Target, glutaredoxin from Desulfuromonas thiophila: MPEIHFYFSPLCPRCRGARRELERLRQQRPDLTIEEINVLRQPLRSWRAGIRLIPALQAGAQHLSGLWLNPAQLQAFLDRLDADNDRLD

Starting nanobody, numbered sequentially along the chain: QVQLQESGGGLVQPGGSLRLSCAASGSITIFTVMGWYRQAPGKQRELVAAIAYGGDTDYADSVKGRFTISRDNAKNTVYLQMNSLKPEDTAVYYCTALDFLRGNTYWGQGTQVTVSS

In silico complex, binder last:
């Protein structure tokens, strides 16, 4: 299971909602490893990773970004990661 | 509306220098990354240099040691000092700026740099 990178900014109110939903998912999926990346502190890392809009999630080959990340989008993202991980077995 | 205005291109002899400037107008948006790409005829647009709001820089290998990117955050302006220019540096140079919050990548119109004897 690849590490999930969560790209955010303290200046981004939308990112607070996304973090709350991720925390809820972490409580249900303790196998998830999440690194939070502040795009103001690491902007070139974020840019090299292909991030152009926050909040964003990236893990392995999967990417999710949007102005408003809802629980359904987050679950679909996790489902894609689970599918990718199963194929590697 | 954000507009990027480039200047400073031109014709120069090999070994010469040019300084490109790019000013962003139309917003007080914090651009977390600003930079320069170039496109030579028949080639893909390629990164030349990028600079973060905090000053961290990234350069293409082909320009390291010869080009220096800098920015003036108060003026929303990015600069590219190009020294020891070579014919292979001939290209249209494009300014770019990124706003992570809105997800917009802005591009300038391009400025021609020609390095020829």
């Amino acid at each position: 299971m690849p590490e999930i990178h969560f790209y955010f900014s303290p200046l981004c109110p939308r990112c607070r909602g996304a973090r709350r939903e991720l925390e809820r998912l972490r409580q249900q999926r303790p196998d998830l490893t999440i690194e939070e990346i502040n795009v103001l502190r690491q902007p070139l890392r974020s840019w090299r990773a292909g991030i152009r809009l926050i909040p964003a999630l990236q893990a392995g080959a999967q990417h999710l970004s949007g102005l408003w990340l809802n629980p359904a989008q987050l679950q679909a993202f996790l489902d894609r990661l689970d599918a990718d991980n199963d194929r590697l077995d | 509306q954000v507009q990027l205005q480039e200047s400073g291109g031109g014709l120069v002899q090999p070994g010469g220098s040019l300084r490109l400037s790019c000013a962003a107008s139309g917003s007080i948006t914090i651009f977390t990354v600003m930079g320069w790409y170039r496109q030579a005829p028949g080639k893909q647009r390629e990164l030349v240099a990028a600079i973060a709001y905090g000053g961290d820089t990234d350069y293409a290998d082909s320009v390291k040691g010869r080009f220096t990117i800098s920015r003036d955050n108060a003026k929303n302006t990015v600069y590219l000092q190009m020294n020891s220019l070579k014919p292979e540096d001939t290209a249209v140079y494009y300014c770019t700026a990124l706003d992570f919050l809105r997800g917009n990548t802005y591009w300038g119109q391009g400025t021609q740099v020609t390095v020829s004897s």

All structures and effects on binding here are computed predictions, not measurements.

## Trial 1: L101F

Q: Would the L101F variant be preferred over the starting design for engaging the target?

A: Yes, it is predicted to bind better and becomes the running best. In CDR3, Leu101 touches target Cys12 and Ile54, and its backbone hydrogen-bonds to Arg14. Phe101 keeps all three and adds target Ser9, Leu11 and Leu40, so its larger ring may cover this mostly nonpolar patch better.

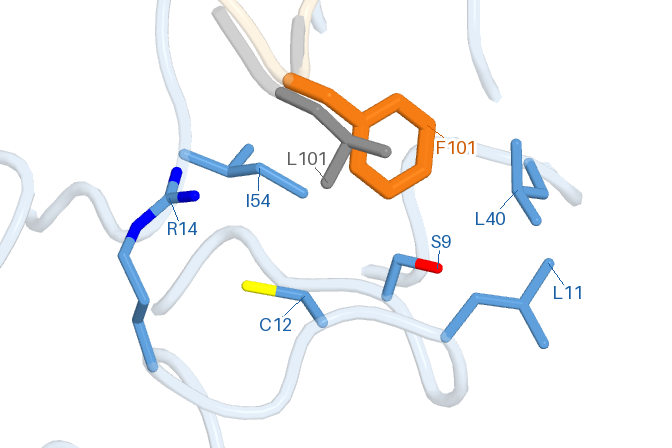
L101F (old side chain gray, new orange) beside target Leu11, Cys12, Leu40 and Ile54 (blue). These views use one predicted model apiece and draw its polar contacts as dashes; some don't hold up in repeat predictions, and the text doesn't count them.

## Trial 2: T29S+L98N+T105R

Q: Is binding preserved in the T29S+L98N+T105R variant?

A: Preserved and improved, by prediction, so all three mutations carry forward. In CDR3, Asn98 still touches target Trp47 but trades leucine's packing against Arg52 for a hydrogen bond to that residue's backbone. Where Thr105 grazes target Arg52, Arg105 lies against it despite their like charges and hydrogen-bonds to the Ile51 backbone. Position 29 in CDR1 makes no lasting contact either way. The new bonds may help, but the pose shifts and no mutation is isolated.

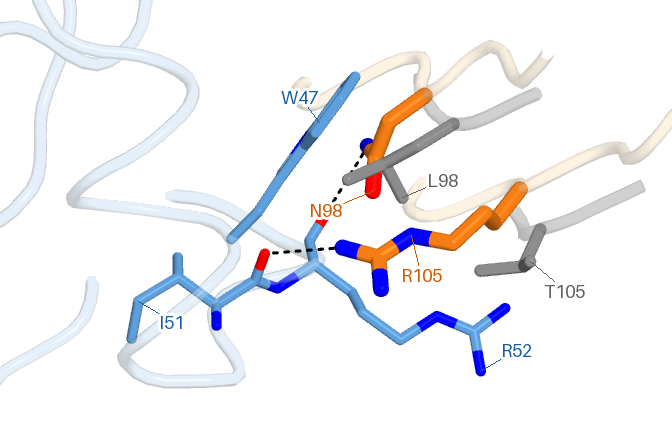
L98N+T105R with target Trp47, Ile51 and Arg52.

## Trial 3: F31N+A50L+R105V

Q: If F31N+A50L+R105V were the only difference from the running best, would binding remain the same?

A: No, it is expected to decrease. In CDR1, Phe31 rests against target Ser9, Leu11 and Cys12, whereas Asn31 only skims the surface. In CDR2, Leu50 loses alanine's contact with target Pro43, and Val105 drops the hydrogen bond to target Ile51. The pose also moves, and any of these losses could contribute.

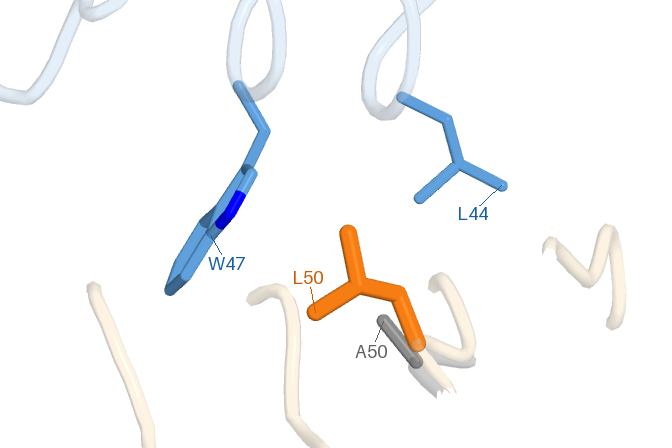
A50L near target Leu44 and Trp47, with the old binder overlaid on the new pose.

## Trial 4: F31V+V33E+N98D

Q: Would F31V+V33E+N98D be preferred over the running best?

A: No, the running best is predicted to bind far better. The variant cannot be placed reliably, so its contacts are unknown. It removes the Phe31 ring and adds acids where CDR1's Val33 meets target Pro43 and Trp47 and where Asn98 bonds to the target backbone. Burying those charges may be costly.

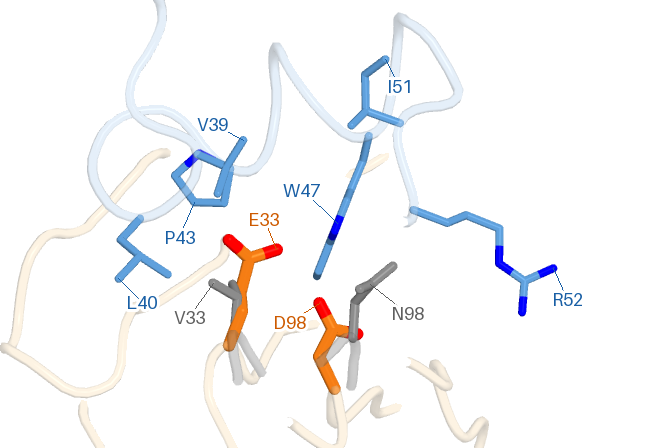
V33E+N98D laid onto the earlier pose, near target Pro43, Trp47 and Arg52.

## Trial 5: A50M+D58V+Y59W

Q: Is binding preserved with A50M+D58V+Y59W?

A: No, predicted binding is greatly reduced. The original CDR2 residues all lie by target Leu44. In the shifted pose, Met50 meets target Gln75 and Ala76, Val58 meets target Ala72, Gln73 and Ala76, and Trp59 has no stable partner. The added bulk may not fit the original site.

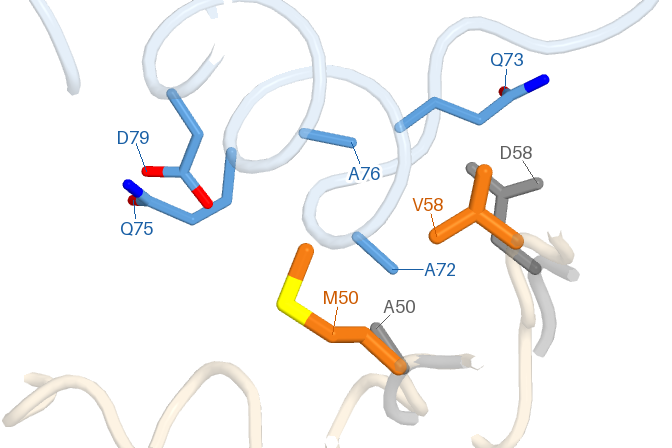
A50M+D58V near target Ala72, Gln73, Gln75 and Ala76, with the old binder overlaid on the new pose.

## Trial 6: Y59I

Q: If Y59I were the only difference, would binding remain the same?

A: No, it is predicted to increase, and Ile59 joins the running best. Tyr59 only brushes target Leu44, and Ile59 makes no consistent contact, so direct contacts do not explain the gain. The effect may be indirect: binder Ile30 now reaches target Leu40, and binder Phe31 moves from target Leu11 and Cys12 to Val39 and Leu40.

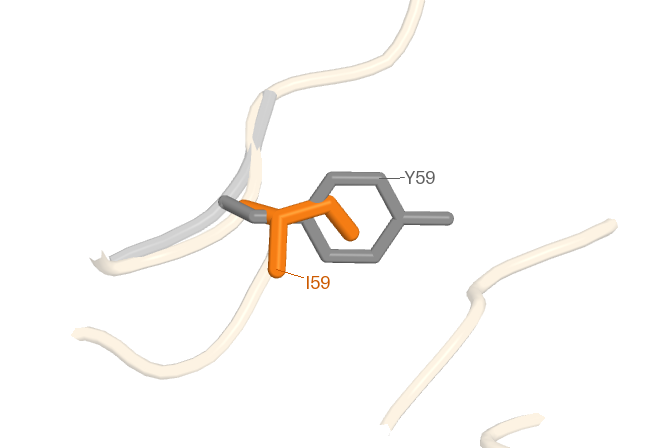
Y59I, with the old binder overlaid on the new pose and no target residue close enough to draw.

## Trial 7: D56W

Q: Would D56W be preferred over the running best?

A: No; neither is predicted to bind better, so Asp56 stays. In CDR2, it just grazes target Leu44, while Trp56 leans on target Leu40 and Arg41. Binder Ile30 and Phe31 lose their hold on that same Leu40, which may cancel any benefit.

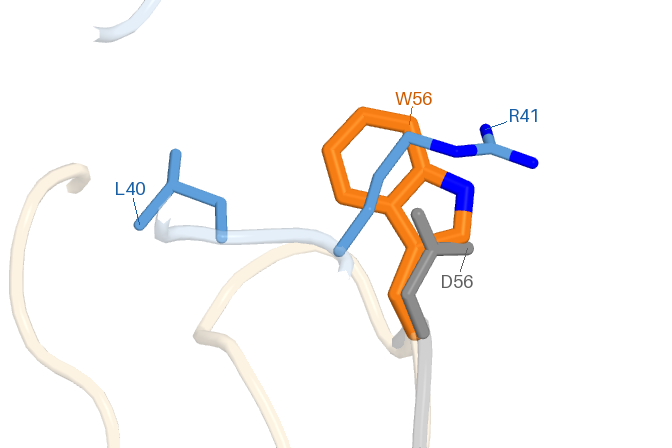
D56W near target Leu40 and Arg41, with the old binder overlaid on the new pose.

## Trial 8: V33P

Q: Is binding preserved in the V33P variant?

A: No, modelled binding falls sharply. Pro33 keeps valine's contact with target Pro43 but exchanges Trp47 for Leu40, and binder Ile30 and Phe31 lose contacts. Proline restricts the backbone and lacks an amide hydrogen, so it may distort CDR1.

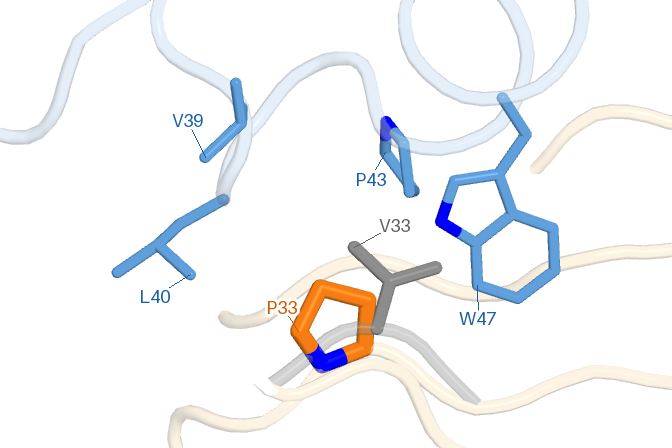
V33P near target Leu40, Pro43 and Trp47, with the old binder overlaid on the new pose.

## Trial 9: A52Y

Q: With A52Y as the only difference, would binding remain the same?

A: No, a large decrease is predicted. Ala52 in CDR2 sits against target Pro43 and Leu44, and no reliable pose emerges for Tyr52. There is probably too little room for an aromatic ring.

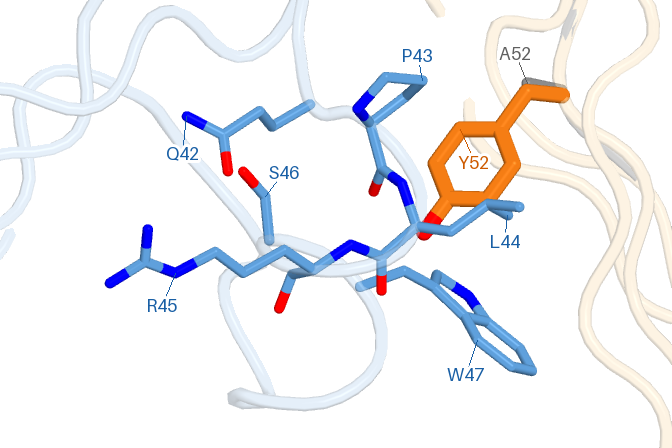
A52Y laid onto the earlier pose, near target Pro43, Leu44 and Trp47.

## Trial 10: F101L

Q: Would F101L be preferred over the running best?

A: No; predicted binding is about equal, and Phe101 stays. Leucine loses the packing against target Arg14 but keeps the backbone hydrogen bond to it and the Cys12 contact. Phe101 no longer has the wider reach seen in trial 1, which may explain why its advantage has faded.

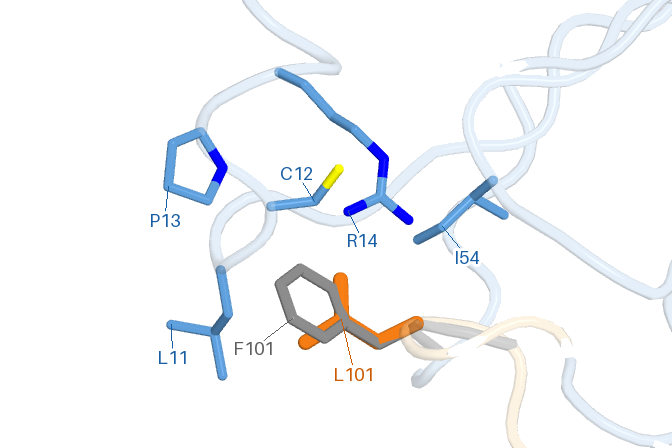
F101L with target Cys12, Pro13 and Arg14.

## Trial 11: I59Y+F101L+R105T

Q: Is binding preserved with I59Y+F101L+R105T?

A: No, it is predicted to be reduced. Thr105 scarcely reaches target Trp47 and Arg52, both of which Arg105 lies against. Tyr59 has no steady partner, and CDR1 loses target Val39 and Leu40. Leu101 keeps its backbone bond and is neutral alone, which points toward position 59, position 105 or the combination.

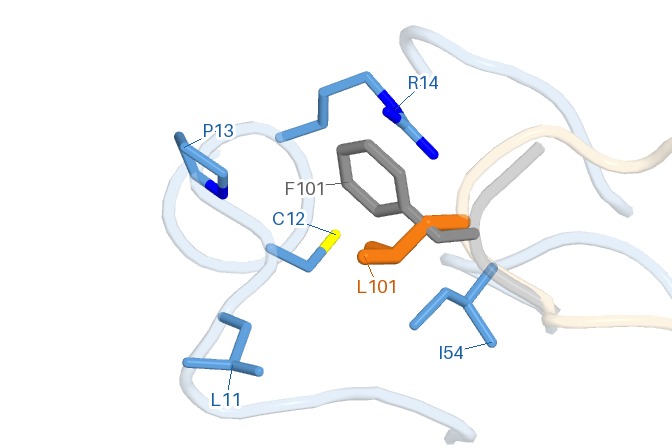
F101L with target Cys12, Arg14 and Ile54.

## Trial 12: F100L

Q: If F100L were the only difference, would binding remain the same?

A: No, it is expected to drop steeply. Phe100 in CDR3 nestles among target Val39, Pro43, Ser46, Trp47, Ile51 and Ile54. Leu100 keeps the backbone-to-backbone hydrogen bond with target Ile54 but packs against only Val39, Ile51 and Arg52. The broad ring appears to fill this pocket as leucine cannot.

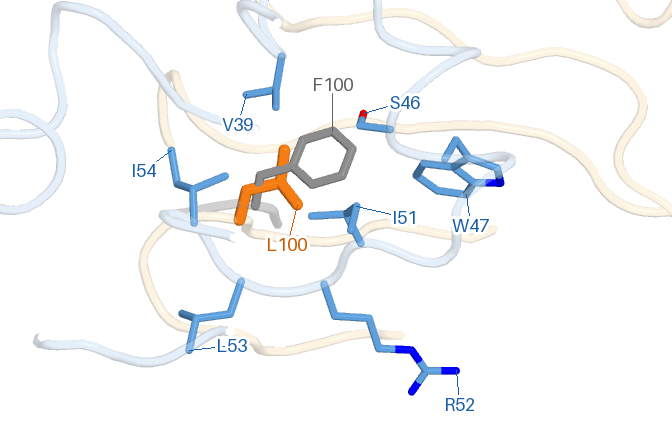
F100L with target Val39, Ser46, Trp47, Ile51 and Ile54.

## Trial 13: A50V+N98L+G103P

Q: Would A50V+N98L+G103P be preferred over the running best?

A: No; neither is modelled to bind better, so the mutations are not kept. Val50 touches target Trp47 as alanine does. Leu98 swaps the hydrogen bond for packing against target Trp47 and Arg52, and CDR3's Pro103 meets target Leu53 more fully than glycine. Each change may be tolerated, or their effects may cancel.

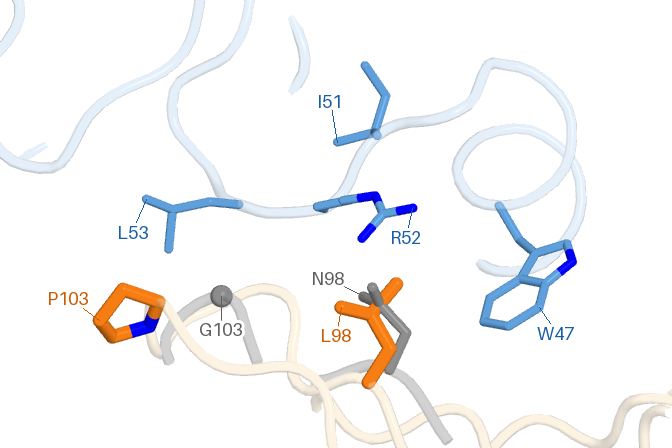
N98L+G103P with target Trp47, Arg52 and Leu53.

## Trial 14: R105H

Q: Is binding preserved in the R105H variant?

A: Yes, predicted binding is essentially preserved, and Arg105 stays. His105 still rests on target Arg52 but loses Trp47. Being mostly uncharged, it may make up for that by easing repulsion from Arg52.

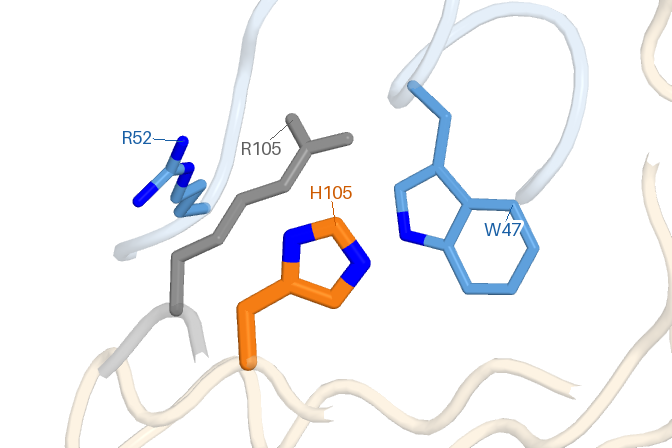
R105H with target Trp47 and Arg52.

## Trial 15: R105D

Q: If R105D were the only difference, would binding remain the same?

A: No, computed binding decreases greatly. Asp105 replaces the like-charge pairing with a salt bridge to target Arg52, yet it loses Trp47, and CDR1 loses contacts with target Ser9, Val39 and Leu40. The salt bridge apparently cannot offset the wider rearrangement.

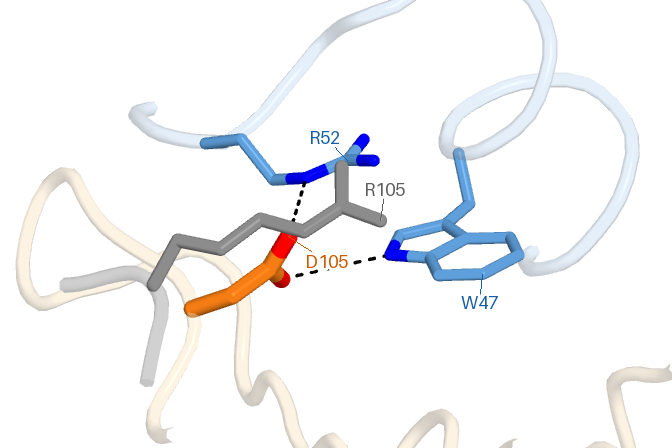
R105D with target Trp47 and Arg52.

## Trial 16: R105N

Q: Would R105N be preferred over the running best?

A: No, the running best is predicted to bind far better. Asn105 touches only target Arg52, and CDR1 suffers the same losses as with aspartate, so negative charge alone is an unlikely cause. Histidine also gives up target Trp47 without harm, suggesting that the shorter side chains instead alter how the binder sits.

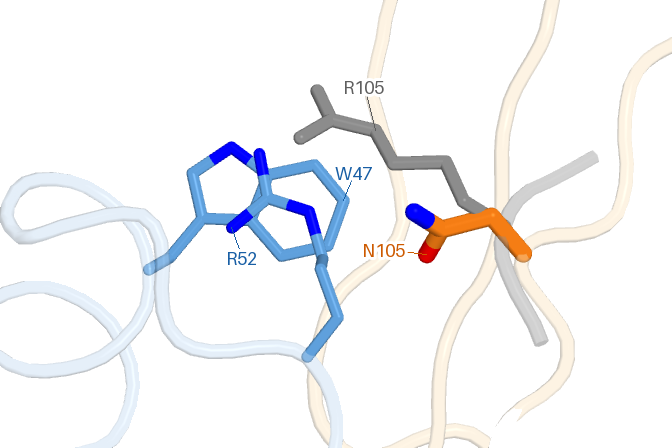
R105N with target Trp47 and Arg52.

## What the target wants

The overall best design carries T29S+Y59I+L98N+L101F+T105R and is predicted to bind far better than the start, with a confidently modelled interface.

Its sequence: QVQLQESGGGLVQPGGSLRLSCAASGSISIFTVMGWYRQAPGKQRELVAAIAYGGDTDIADSVKGRFTISRDNAKNTVYLQMNSLKPEDTAVYYCTANDFFRGNRYWGQGTQVTVSS

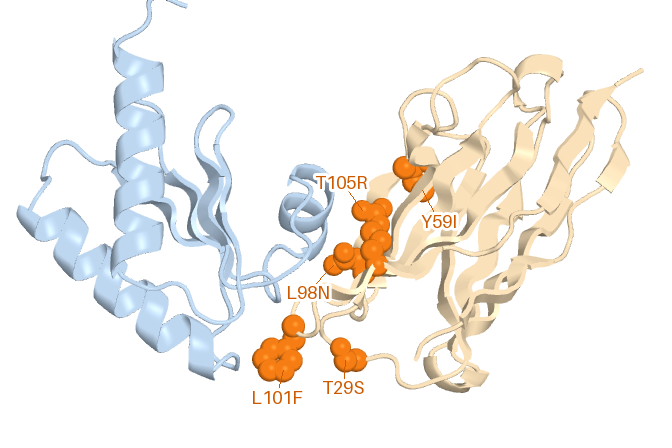
The final complex, with the target pale blue, the binder pale orange and the mutated side chains as orange spheres.

The predictions favor an aromatic anchor at binder Phe100, supported by hydrogen bonds from positions 98, 100 and 101 to target Arg52, Ile54 and Arg14. Position 101 accepts phenylalanine or leucine in the final setting, and position 105 does best with arginine or histidine against target Arg52.

Binder Val33, Ala50 and framework Tyr37 and Leu47 give target Trp47 a largely nonpolar seat, while binder Asp58 forms a salt bridge with target Arg48. Small Ala52 suits target Pro43 and Leu44. Hydrophobic Ile30 and Phe31 cover target Leu40, perhaps helped indirectly by binder Ile59.

The predictions disfavor leucine at 100, tyrosine at 52, proline at 33, and aspartate or asparagine at 105. Acids at 33 and 98 and larger residues such as leucine or methionine at 50 also look risky, though they are tested only alongside other mutations.